# Fitting a helical minibinder to a SpoIIAA-like protein

A tyrosine stands out from a helix of the target, a SpoIIAA-like protein from Flavobacteriaceae, with two phenylalanines along the same helix and polar loops nearby. An 87-residue minibinder is modelled against this site.

Target sequence: MRFEESIYFSLLPHNKLEFSFGNYYLFDNFVISELHEGIHFDWDKILEVIGALIDYYGEQIEIAYISNRVDSYSLEPQLWHKFHEEFDFIVAIATVAYNDFGYYTASIEKQFAQISLKRCEELPEAMDWVKNLKEFRRN

Starting binder sequence: GSELKELLEEFLEIRDRLTPQELLALMHYLITTFYAKLPGEVFTEEEIKRMREIYEAAERGEMSYEEAVEKLEEMIEQMKEFVKENS

Co-folded model of the target and the binder:
């Protein structure tokens, strides 16, 4: 389900970043991405997102990343390796897949990931996982 | 290794349920992954360059997705043969 169609849209404070290629929803210590149908998420788009996240969170942040794959898009799998070499502020990734395409692309991306990656079937599952990461737990 | 075999087997199981655009994208993903993990063992650099040209032509609308899929089927067969021979 899209984030804006979920109960979290009205219940959780967030800011929205809009790009030509997709939307990002920014929370205190995690983001939700929803890229548009048919987009190829290349390095130039990744850098545009990273620049905006650094502007919003600052350079000393650590966040979790939820990829909510409501629409089908593609990425060069080896770019995850390049990303992890150049940026270390994303400490955990959840992927939410709703079909065979989304699930399979996440399986490929897991082969290149150097951090925890959890494949989820619904948005609440990803939200719960991020809230329970030991880096982000509060008493 | 066994992870590439599992990825290929999963692809073969689901491919009939994909749109032509989705199928082409996953063929591109899977072929690129085999090359990244096993450079020069299944595909030559020239075969990978040709695959990327076909993929890009379809994305630019210069070739249908169905035609691009047909052109890449032999590369899928090459991966199947490799996995069979190394099992």
């Amino acid at each position: 389900m899209r984030f804006e169609e979920s109960i979290y849209f009205s219940l959780l404070p967030h800011n929205k970043l809009e790009f030509s290629f997709g939307n990002y929803y920014l929370f205190d210590n995690f983001v939700i991405s929803e890229l548009h149908e048919g987009i190829h998420f290349d390095w130039d788009k990744i850098l545009e997102v990273i620049g905006a996240l650094i502007d919003y969170y600052g350079e000393q942040i650590e966040i979790a990343y939820i990829s909510n794959r409501v629409d089908s898009y593609s990425l060069e799998p080896q770019l995850w390796h390049k990303f992890h070499e150049e940026f270390d502020f994303i400490v955990a990734i959840a992927t939410v897949a709703y079909n065979d395409f989304g699930y399979y692309t996440a399986s490929i991306e897991k082969q290149f990931a150097q951090i925890s990656l959890k494949r989820c079937e619904e948005l609440p599952e990803a939200m719960d996982w991020v809230k329970n990461l030991k880096e982000f737990r509060r008493n | 290794g066994s992870e590439l075999k599992e990825l290929l087997e999963e692809f073969l199981e689901i491919r009939d349920r994909l749109t032509p655009q989705e199928l082409l994208a996953l063929m591109h993903y899977l072929i690129t992954t085999f090359y990244a993990k096993l450079p020069g063992e299944v595909f030559t650099e020239e075969e990978i360059k040709r695959m990327r040209e076909i993929y890009e032509a379809a994305e630019r609308g210069e070739m249908s997705y169905e035609e691009a899929v047909e052109k890449l089927e032999e590369m899928i067969e090459q991966m199947k043969e490799f996995v069979k021979e190394n099992s």

Nothing here is measured in a lab: the structures and the effect of every swap are computed predictions.

At the start, the binder's first helix runs along the target's Asp100, Tyr104 and Gln111, while its second reaches from the target's Phe101 to Phe112. Each round makes one or more swaps in the binder, always beginning from the best design so far and being compared with it.

## Along the binder's first two helices

Round 1. What happens when the first helix changes glutamate 10 to alanine?

Prediction: Predicted affinity is lower, and the swap is dropped. The binder's Glu10 lies against the target's Tyr104, and alanine may be too short to cover that ring. The variant cannot be placed reliably on the target, so its contacts are unknown.

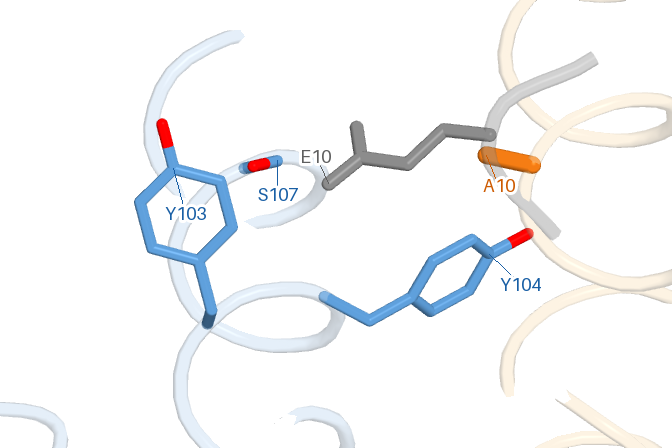
Glutamate 10 to alanine, with the old side chain in gray, the new one in orange, and the target's Tyr103, Tyr104 and Ser107 in blue. Throughout, dashed lines are the polar contacts of just the one model drawn; the text follows the consensus of the predictions, so the two can differ.

Round 2. What follows from glutamate 10 to isoleucine together with isoleucine 14 to histidine, one turn apart?

Prediction: This design is far less likely to bind, by the model, and is set aside. Both original residues touch the target's Tyr104, and the binder's Ile14 also meets the target's Asp100. No dependable complex emerges. A branched side chain and a polar ring may fit poorly around the tyrosine, but their effects cannot be separated.

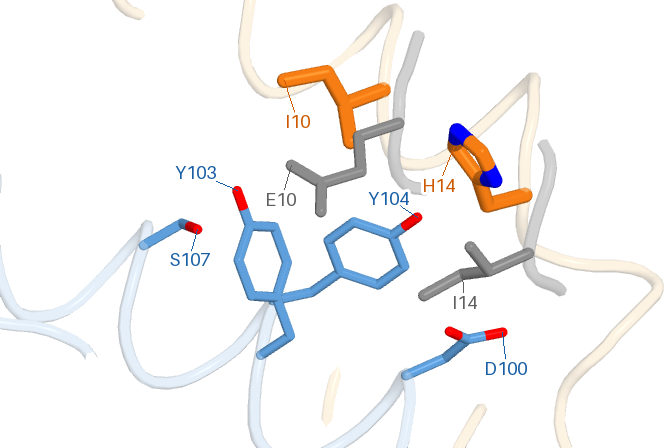
Glutamate 10 to isoleucine and isoleucine 14 to histidine, beside the target's Asp100, Tyr103, Tyr104 and Ser107.

Round 3. How does threonine 33 to alanine, in the second helix, fare?

Prediction: Predicted affinity is about the same, so threonine stays. Either residue rests on the target's Phe112, which suggests that the hydroxyl is dispensable. New contacts nearby, including a hydrogen bond from the binder's Tyr29 to the target's Glu109, bring no net gain.

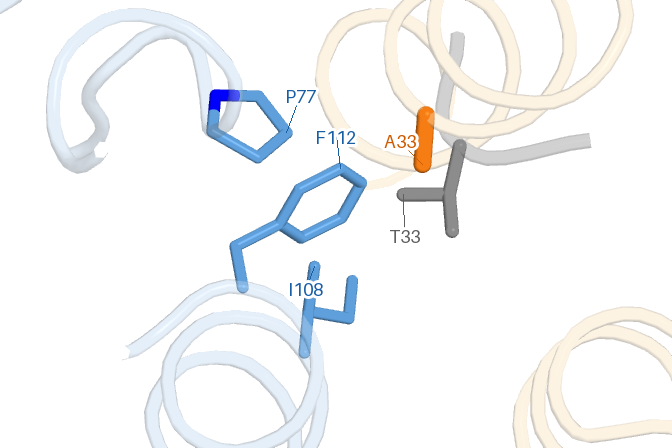
Threonine 33 to alanine, near the target's Pro77, Ile108 and Phe112.

Round 4. What about leucine 8 to threonine in the first helix, with alanine 25 to glycine in the second?

Prediction: The pair lowers predicted affinity and is not kept. The binder's Leu8 only grazes the target's Tyr104, whereas the binder's Ala25 sits against the target's Phe101. The new complex is too uncertain to interpret. Glycine removes a contacting methyl group, and both replacements favor helices less, so either could contribute.

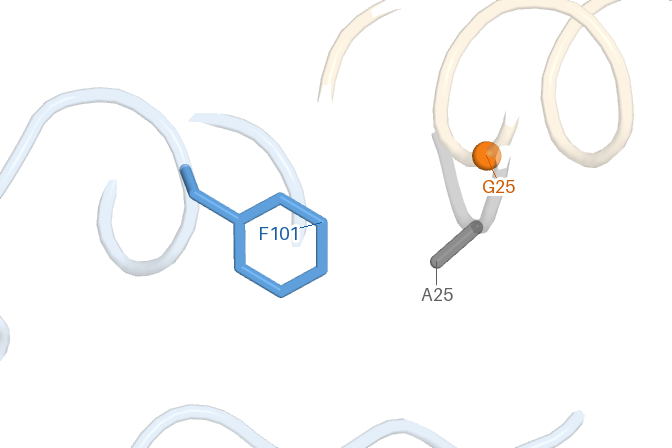
Alanine 25 to glycine, beside the target's Phe101.

Round 5. Does histidine 28 to isoleucine, in the second helix, make a difference?

Prediction: By the model, binding is about as likely as before, and histidine remains. Its faint contact with the target's Glu76 disappears, while the binder's Arg52 forms a salt bridge to that glutamate. The binder's Leu7 also leaves the target's Gln111, so gains and losses may cancel.

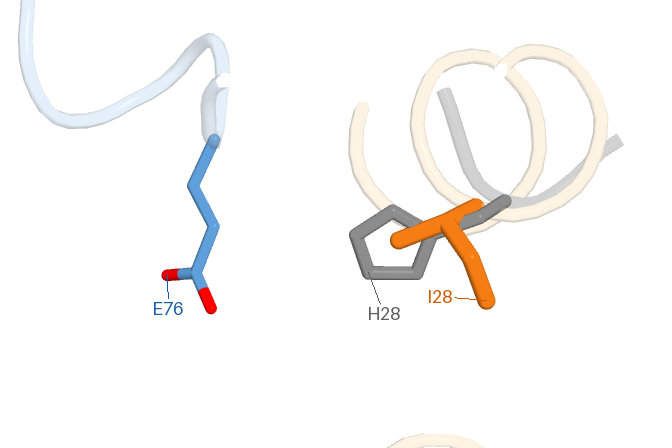
Histidine 28 to isoleucine, near the target's Glu76.

Round 6. What is the effect of leucine 7 to isoleucine, in the first helix?

Prediction: Predicted affinity falls, so leucine stays. The binder's Leu7 nestles among the target's Ser107, Ile108 and Gln111, and its backbone hydrogen-bonds to the target's Tyr104. Isoleucine is the same size but branches closer to the backbone, which may spoil the fit. There is no trustworthy placement of the variant to confirm this.

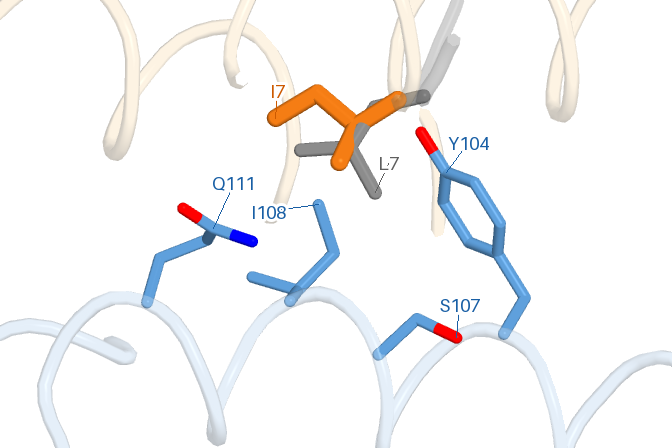
Leucine 7 to isoleucine, with the target's Tyr104, Ser107, Ile108 and Gln111.

## Around the target's Pro77, Tyr104 and Ile108

Round 7. What does tyrosine 29 to alanine, in the middle of the second helix, do?

Prediction: Predicted affinity is far higher, and this becomes the best design so far. The binder's Tyr29 hydrogen-bonds to the backbone of the target's Leu75 and presses on the target's Pro77, Thr105 and Ile108. Alanine keeps only the proline contact. However, the binder's Thr32 now reaches that proline too, and the binder's Arg52 pairs with the target's Glu76. The bulky ring probably holds the surfaces apart, costing more than its own contacts provide.

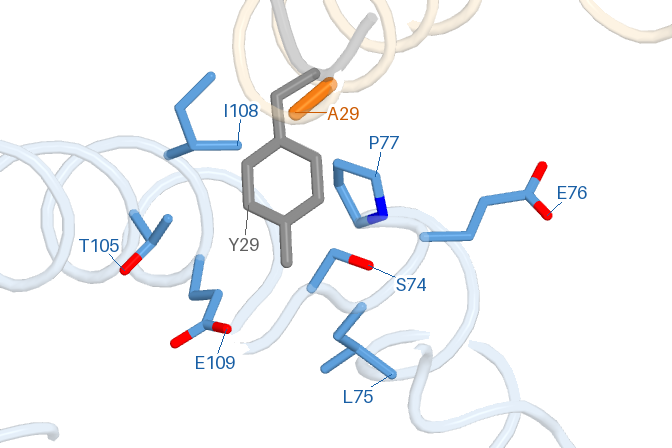
Tyrosine 29 to alanine, among the target's Leu75, Pro77, Thr105 and Ile108.

Round 8. How do leucine 7 to methionine, glutamate 22 to histidine and alanine 29 to isoleucine act together across the first two helices?

Prediction: The model makes binding far less likely, and all three are discarded. The binder's His22 replaces a like-charge approach to the target's Glu37 with a hydrogen bond, but the binder's Met7 lacks leucine's contact with the target's Ser107. Isoleucine adds contacts with the target's Ser74 and Ile108, while the binder's Thr32, Ala36 and Lys37 each lose an interaction. Renewed bulk at position 29 may displace the helix, though no swap is isolated.

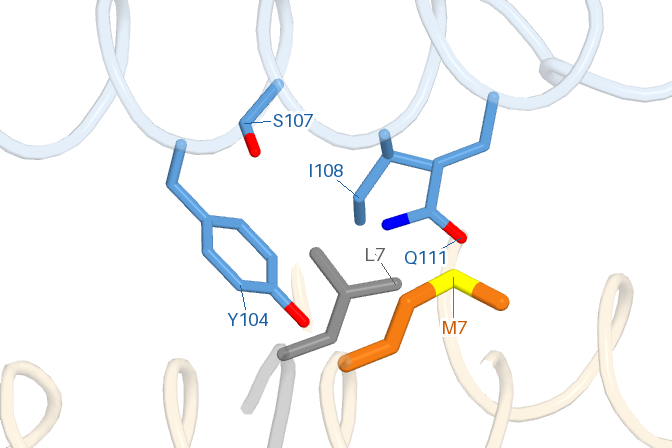
Leucine 7 to methionine, with the target's Tyr104, Ser107, Ile108 and Gln111.

Round 9. What comes of reversing a charge in the first helix, glutamate 10 to lysine?

Prediction: Predicted affinity is essentially unchanged, and glutamate is retained. Lysine lies on the target's Tyr104 as glutamate does. Given the result with alanine, a long side chain seems to matter more here than the sign of its charge.

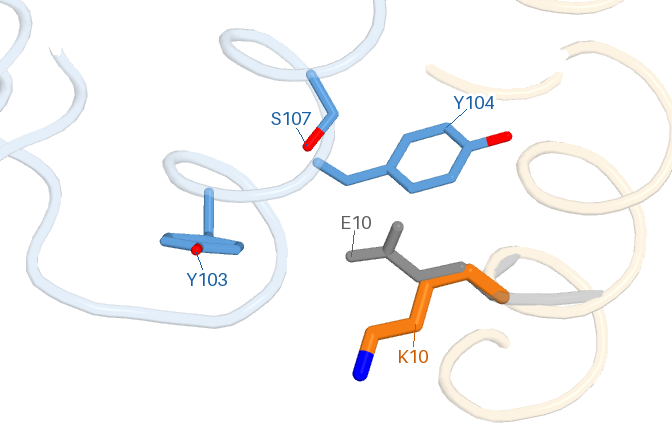
Glutamate 10 to lysine, beside the target's Tyr103, Tyr104 and Ser107.

Round 10. What results from one swap in each helix: leucine 8 to lysine, leucine 26 to tyrosine and glutamate 59 to proline?

Prediction: Much lower predicted affinity rules this set out. The binder's Tyr26 reaches the target's Thr105 and Ile108, but the binder's Leu7 loses its hydrogen bond to the target's Tyr104 and part of its packing. The larger ring may push the first helix away. Proline could also disturb the third helix, so the cause is unresolved.

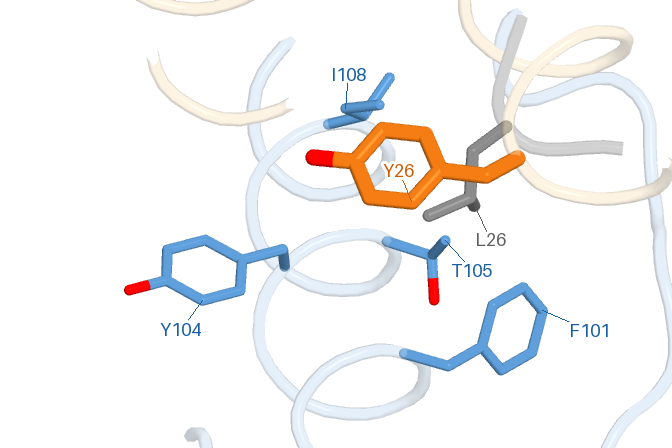
Leucine 26 to tyrosine, facing the target's Phe101, Tyr104, Thr105 and Ile108.

Round 11. How does the design respond to leucine 30 to methionine, in the second helix?

Prediction: It is less likely to bind, by the model, and leucine stays. Both side chains merely brush the target's Tyr104 and Ile108, so the contacts do not explain the difference.

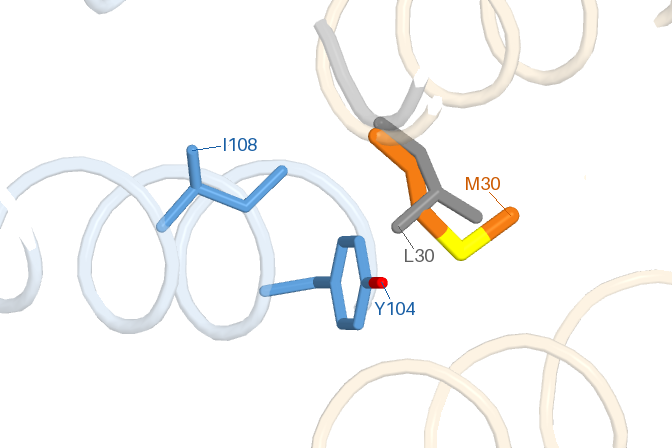
Leucine 30 to methionine, near the target's Tyr104 and Ile108.

Round 12. What of leucine 18 to asparagine, in the loop before the second helix, with alanine 29 to proline?

Prediction: Predicted affinity drops sharply, and neither swap survives. The binder's Leu18 covers the target's Phe101, which the polar asparagine hardly reaches. Proline still meets the target's Pro77, but it cannot donate a backbone hydrogen bond and may bend the helix. Either change could explain why the binder's Glu22 loses its hydrogen bond to the target's Ser72.

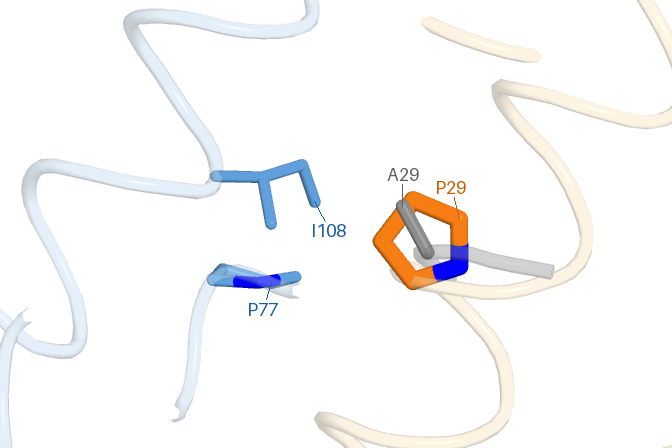
Alanine 29 to proline, beside the target's Pro77 and Ile108.

## The target's Phe101 and its neighboring loops

Round 13. What happens with alanine 25 to methionine in the second helix and glutamate 59 to glutamine in the third?

Prediction: Predicted affinity rises, and both swaps carry forward. The binder's Met25 keeps the contact with the target's Phe101 and extends to the target's Ser72, Tyr73 and Ser74. Binder position 59 only skims the target's Gly38 either way. A flexible, nonpolar chain filling space beside the loop is the likelier explanation, although methionine is not tested alone.

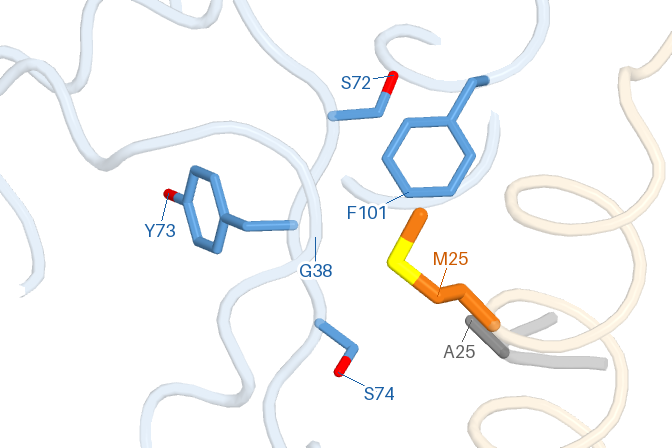
Alanine 25 to methionine, with the target's Gly38, Ser72, Tyr73, Ser74 and Phe101.

Round 14. Where does tyrosine 55 to asparagine, in the third helix, leave the design?

Prediction: Its modelled likelihood of binding holds level, and the swap is not adopted. The binder's Tyr55 leans on the target's His40 and hydrogen-bonds to the target's Ser74. Asparagine makes no lasting contact, so those interactions appear to contribute little.

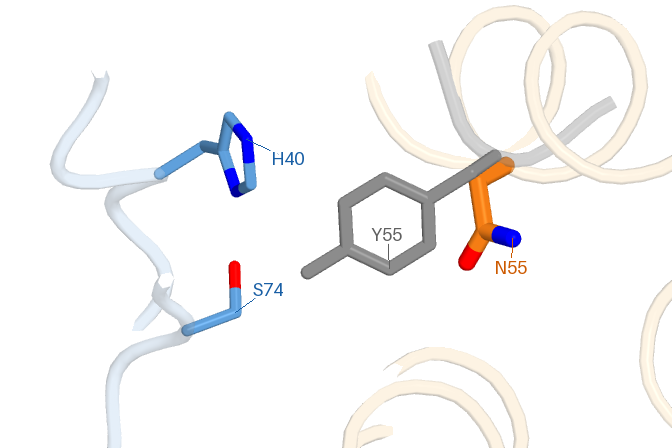
Tyrosine 55 to asparagine, near the target's His40 and Ser74.

Round 15. What does leucine 26 to alanine, in the second helix, bring?

Prediction: The variant is more likely to bind, by the model, and becomes the best design so far. Alanine still touches the target's Phe101 and Tyr104, and the binder's Leu18 gains contact with the target's Asp100. A methyl group probably leaves the two rings room to settle against the helix.

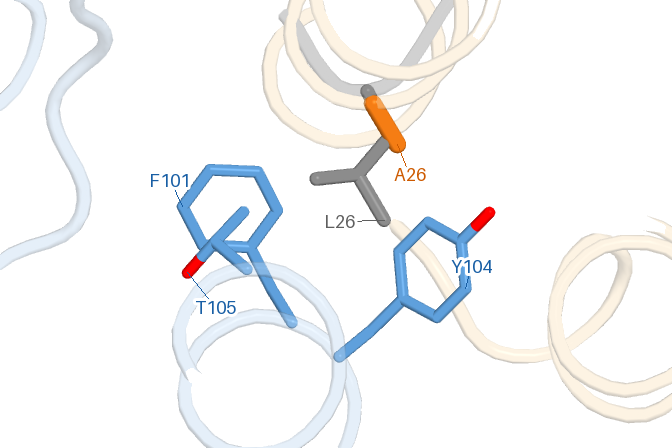
Leucine 26 to alanine, facing the target's Phe101, Tyr104 and Thr105.

## Along the target helix to Phe112

Round 16. How do glutamate 10 to isoleucine, alanine 29 to isoleucine and lysine 37 to histidine combine in the first two helices?

Prediction: Together they give far lower predicted affinity and are dropped. The binder's Ile10 still meets the target's Tyr104, while histidine loses lysine's hydrogen bond to the backbone of the target's Gln111. The binder's Ile29 pushes in among the target's Pro77, Phe101, Thr105 and Ile108, and the binder's Thr32 again leaves that proline. This fits crowding at position 29 without proving it.

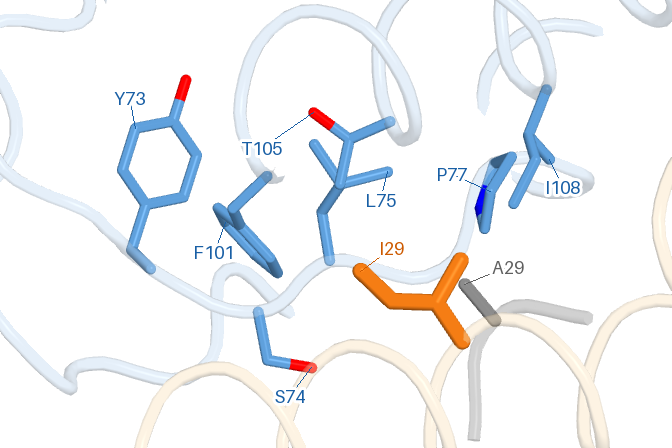
Alanine 29 to isoleucine, among the target's Pro77, Phe101, Thr105 and Ile108.

Round 17. What follows from phenylalanine 11 to leucine, lysine 37 to leucine and tyrosine 55 to histidine, one in each helix?

Prediction: Predicted affinity is higher, and all three are kept. The binder's Leu11 maintains contact with the target's Tyr104, while the binder's His55 largely withdraws from the target's loops. The binder's Leu37 gives up the target's Gln111 but offers the target's Phe112 a nonpolar partner. Elsewhere, the binder's His28 gains a hydrogen bond to the target's Glu76, and the binder's Thr33 meets the target's Ile108. The second helix may sit more snugly, but no single swap can take the credit.

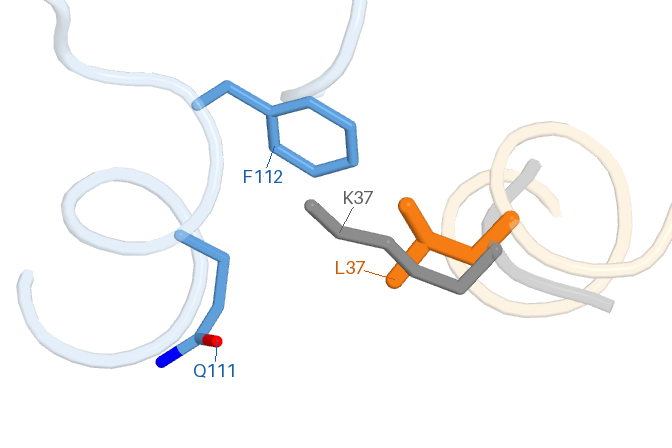
Lysine 37 to leucine, beside the target's Gln111 and Phe112.

Round 18. What about leucine 18 to tyrosine in the loop, with alanine 26 to tryptophan and alanine 29 to glutamate in the second helix?

Prediction: Binding becomes far less likely, by the model, and none is retained. The binder's Glu29 hydrogen-bonds to the backbone of the target's Leu75 but brings its negative charge near the target's Glu109. Tryptophan extends to the target's Ile108, and tyrosine lacks leucine's contact with the target's Asp100. The binder's Leu7 and Leu11 both lose their interactions with the target's Tyr104. Crowding and charge repulsion are plausible contributors.

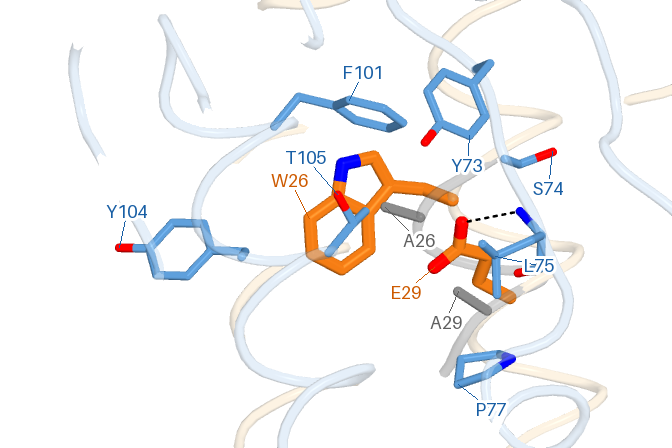
Alanine 26 to tryptophan and alanine 29 to glutamate, with the target's Leu75, Pro77, Phe101 and Tyr104.

## The whole interface

The best design overall comes from round 17, with far higher predicted affinity than the start and a confidently modelled interface. It carries phenylalanine 11 to leucine, alanine 25 to methionine, leucine 26 to alanine, tyrosine 29 to alanine, lysine 37 to leucine, tyrosine 55 to histidine and glutamate 59 to glutamine.

Final binder sequence: GSELKELLEELLEIRDRLTPQELLMAMHALITTFYALLPGEVFTEEEIKRMREIHEAAQRGEMSYEEAVEKLEEMIEQMKEFVKENS

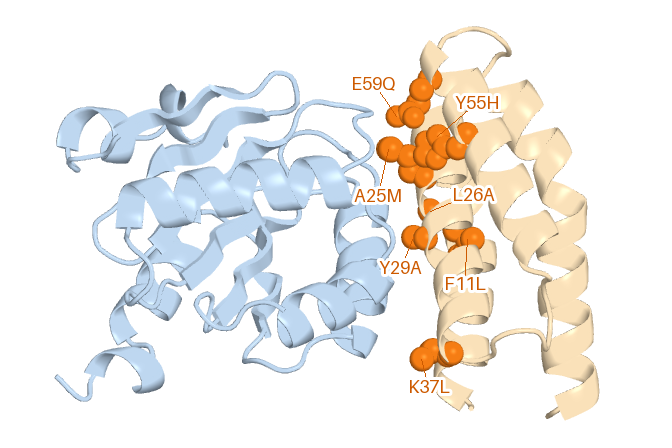
The final complex, with the target in pale blue, the binder in pale orange and the side chains that differ from the start as orange spheres.

The predictions favor a binder that surrounds the target's Phe101 and Tyr104 while leaving them room. On the binder's second helix, that means alanine at positions 26 and 29, each supported by a single swap. On the first, it means leucine at 7 and a long side chain of either charge at 10. With less certainty, the combined swaps favor nonpolar residues at binder positions 11, 14 and 18, methionine at 25 reaching the target's loop, and leucine at 37 against the target's Phe112.

Polar contacts complete the modelled interface. The binder's Arg17 pairs with the target's Asp100, and the binder's His28 and Arg52 engage the target's Glu76, although binder position 28, like 33 and 55, tolerates replacement.

The predictions disfavor bulk at binder positions 26 and 29, isoleucine at 7, alanine at 10 and methionine at 30. More tentatively, they argue against glycine or proline within the helices and a negative charge near the target's Glu109. At the center of this site, they favor a small side chain that lets its neighbors reach the target over a large one with more contacts of its own.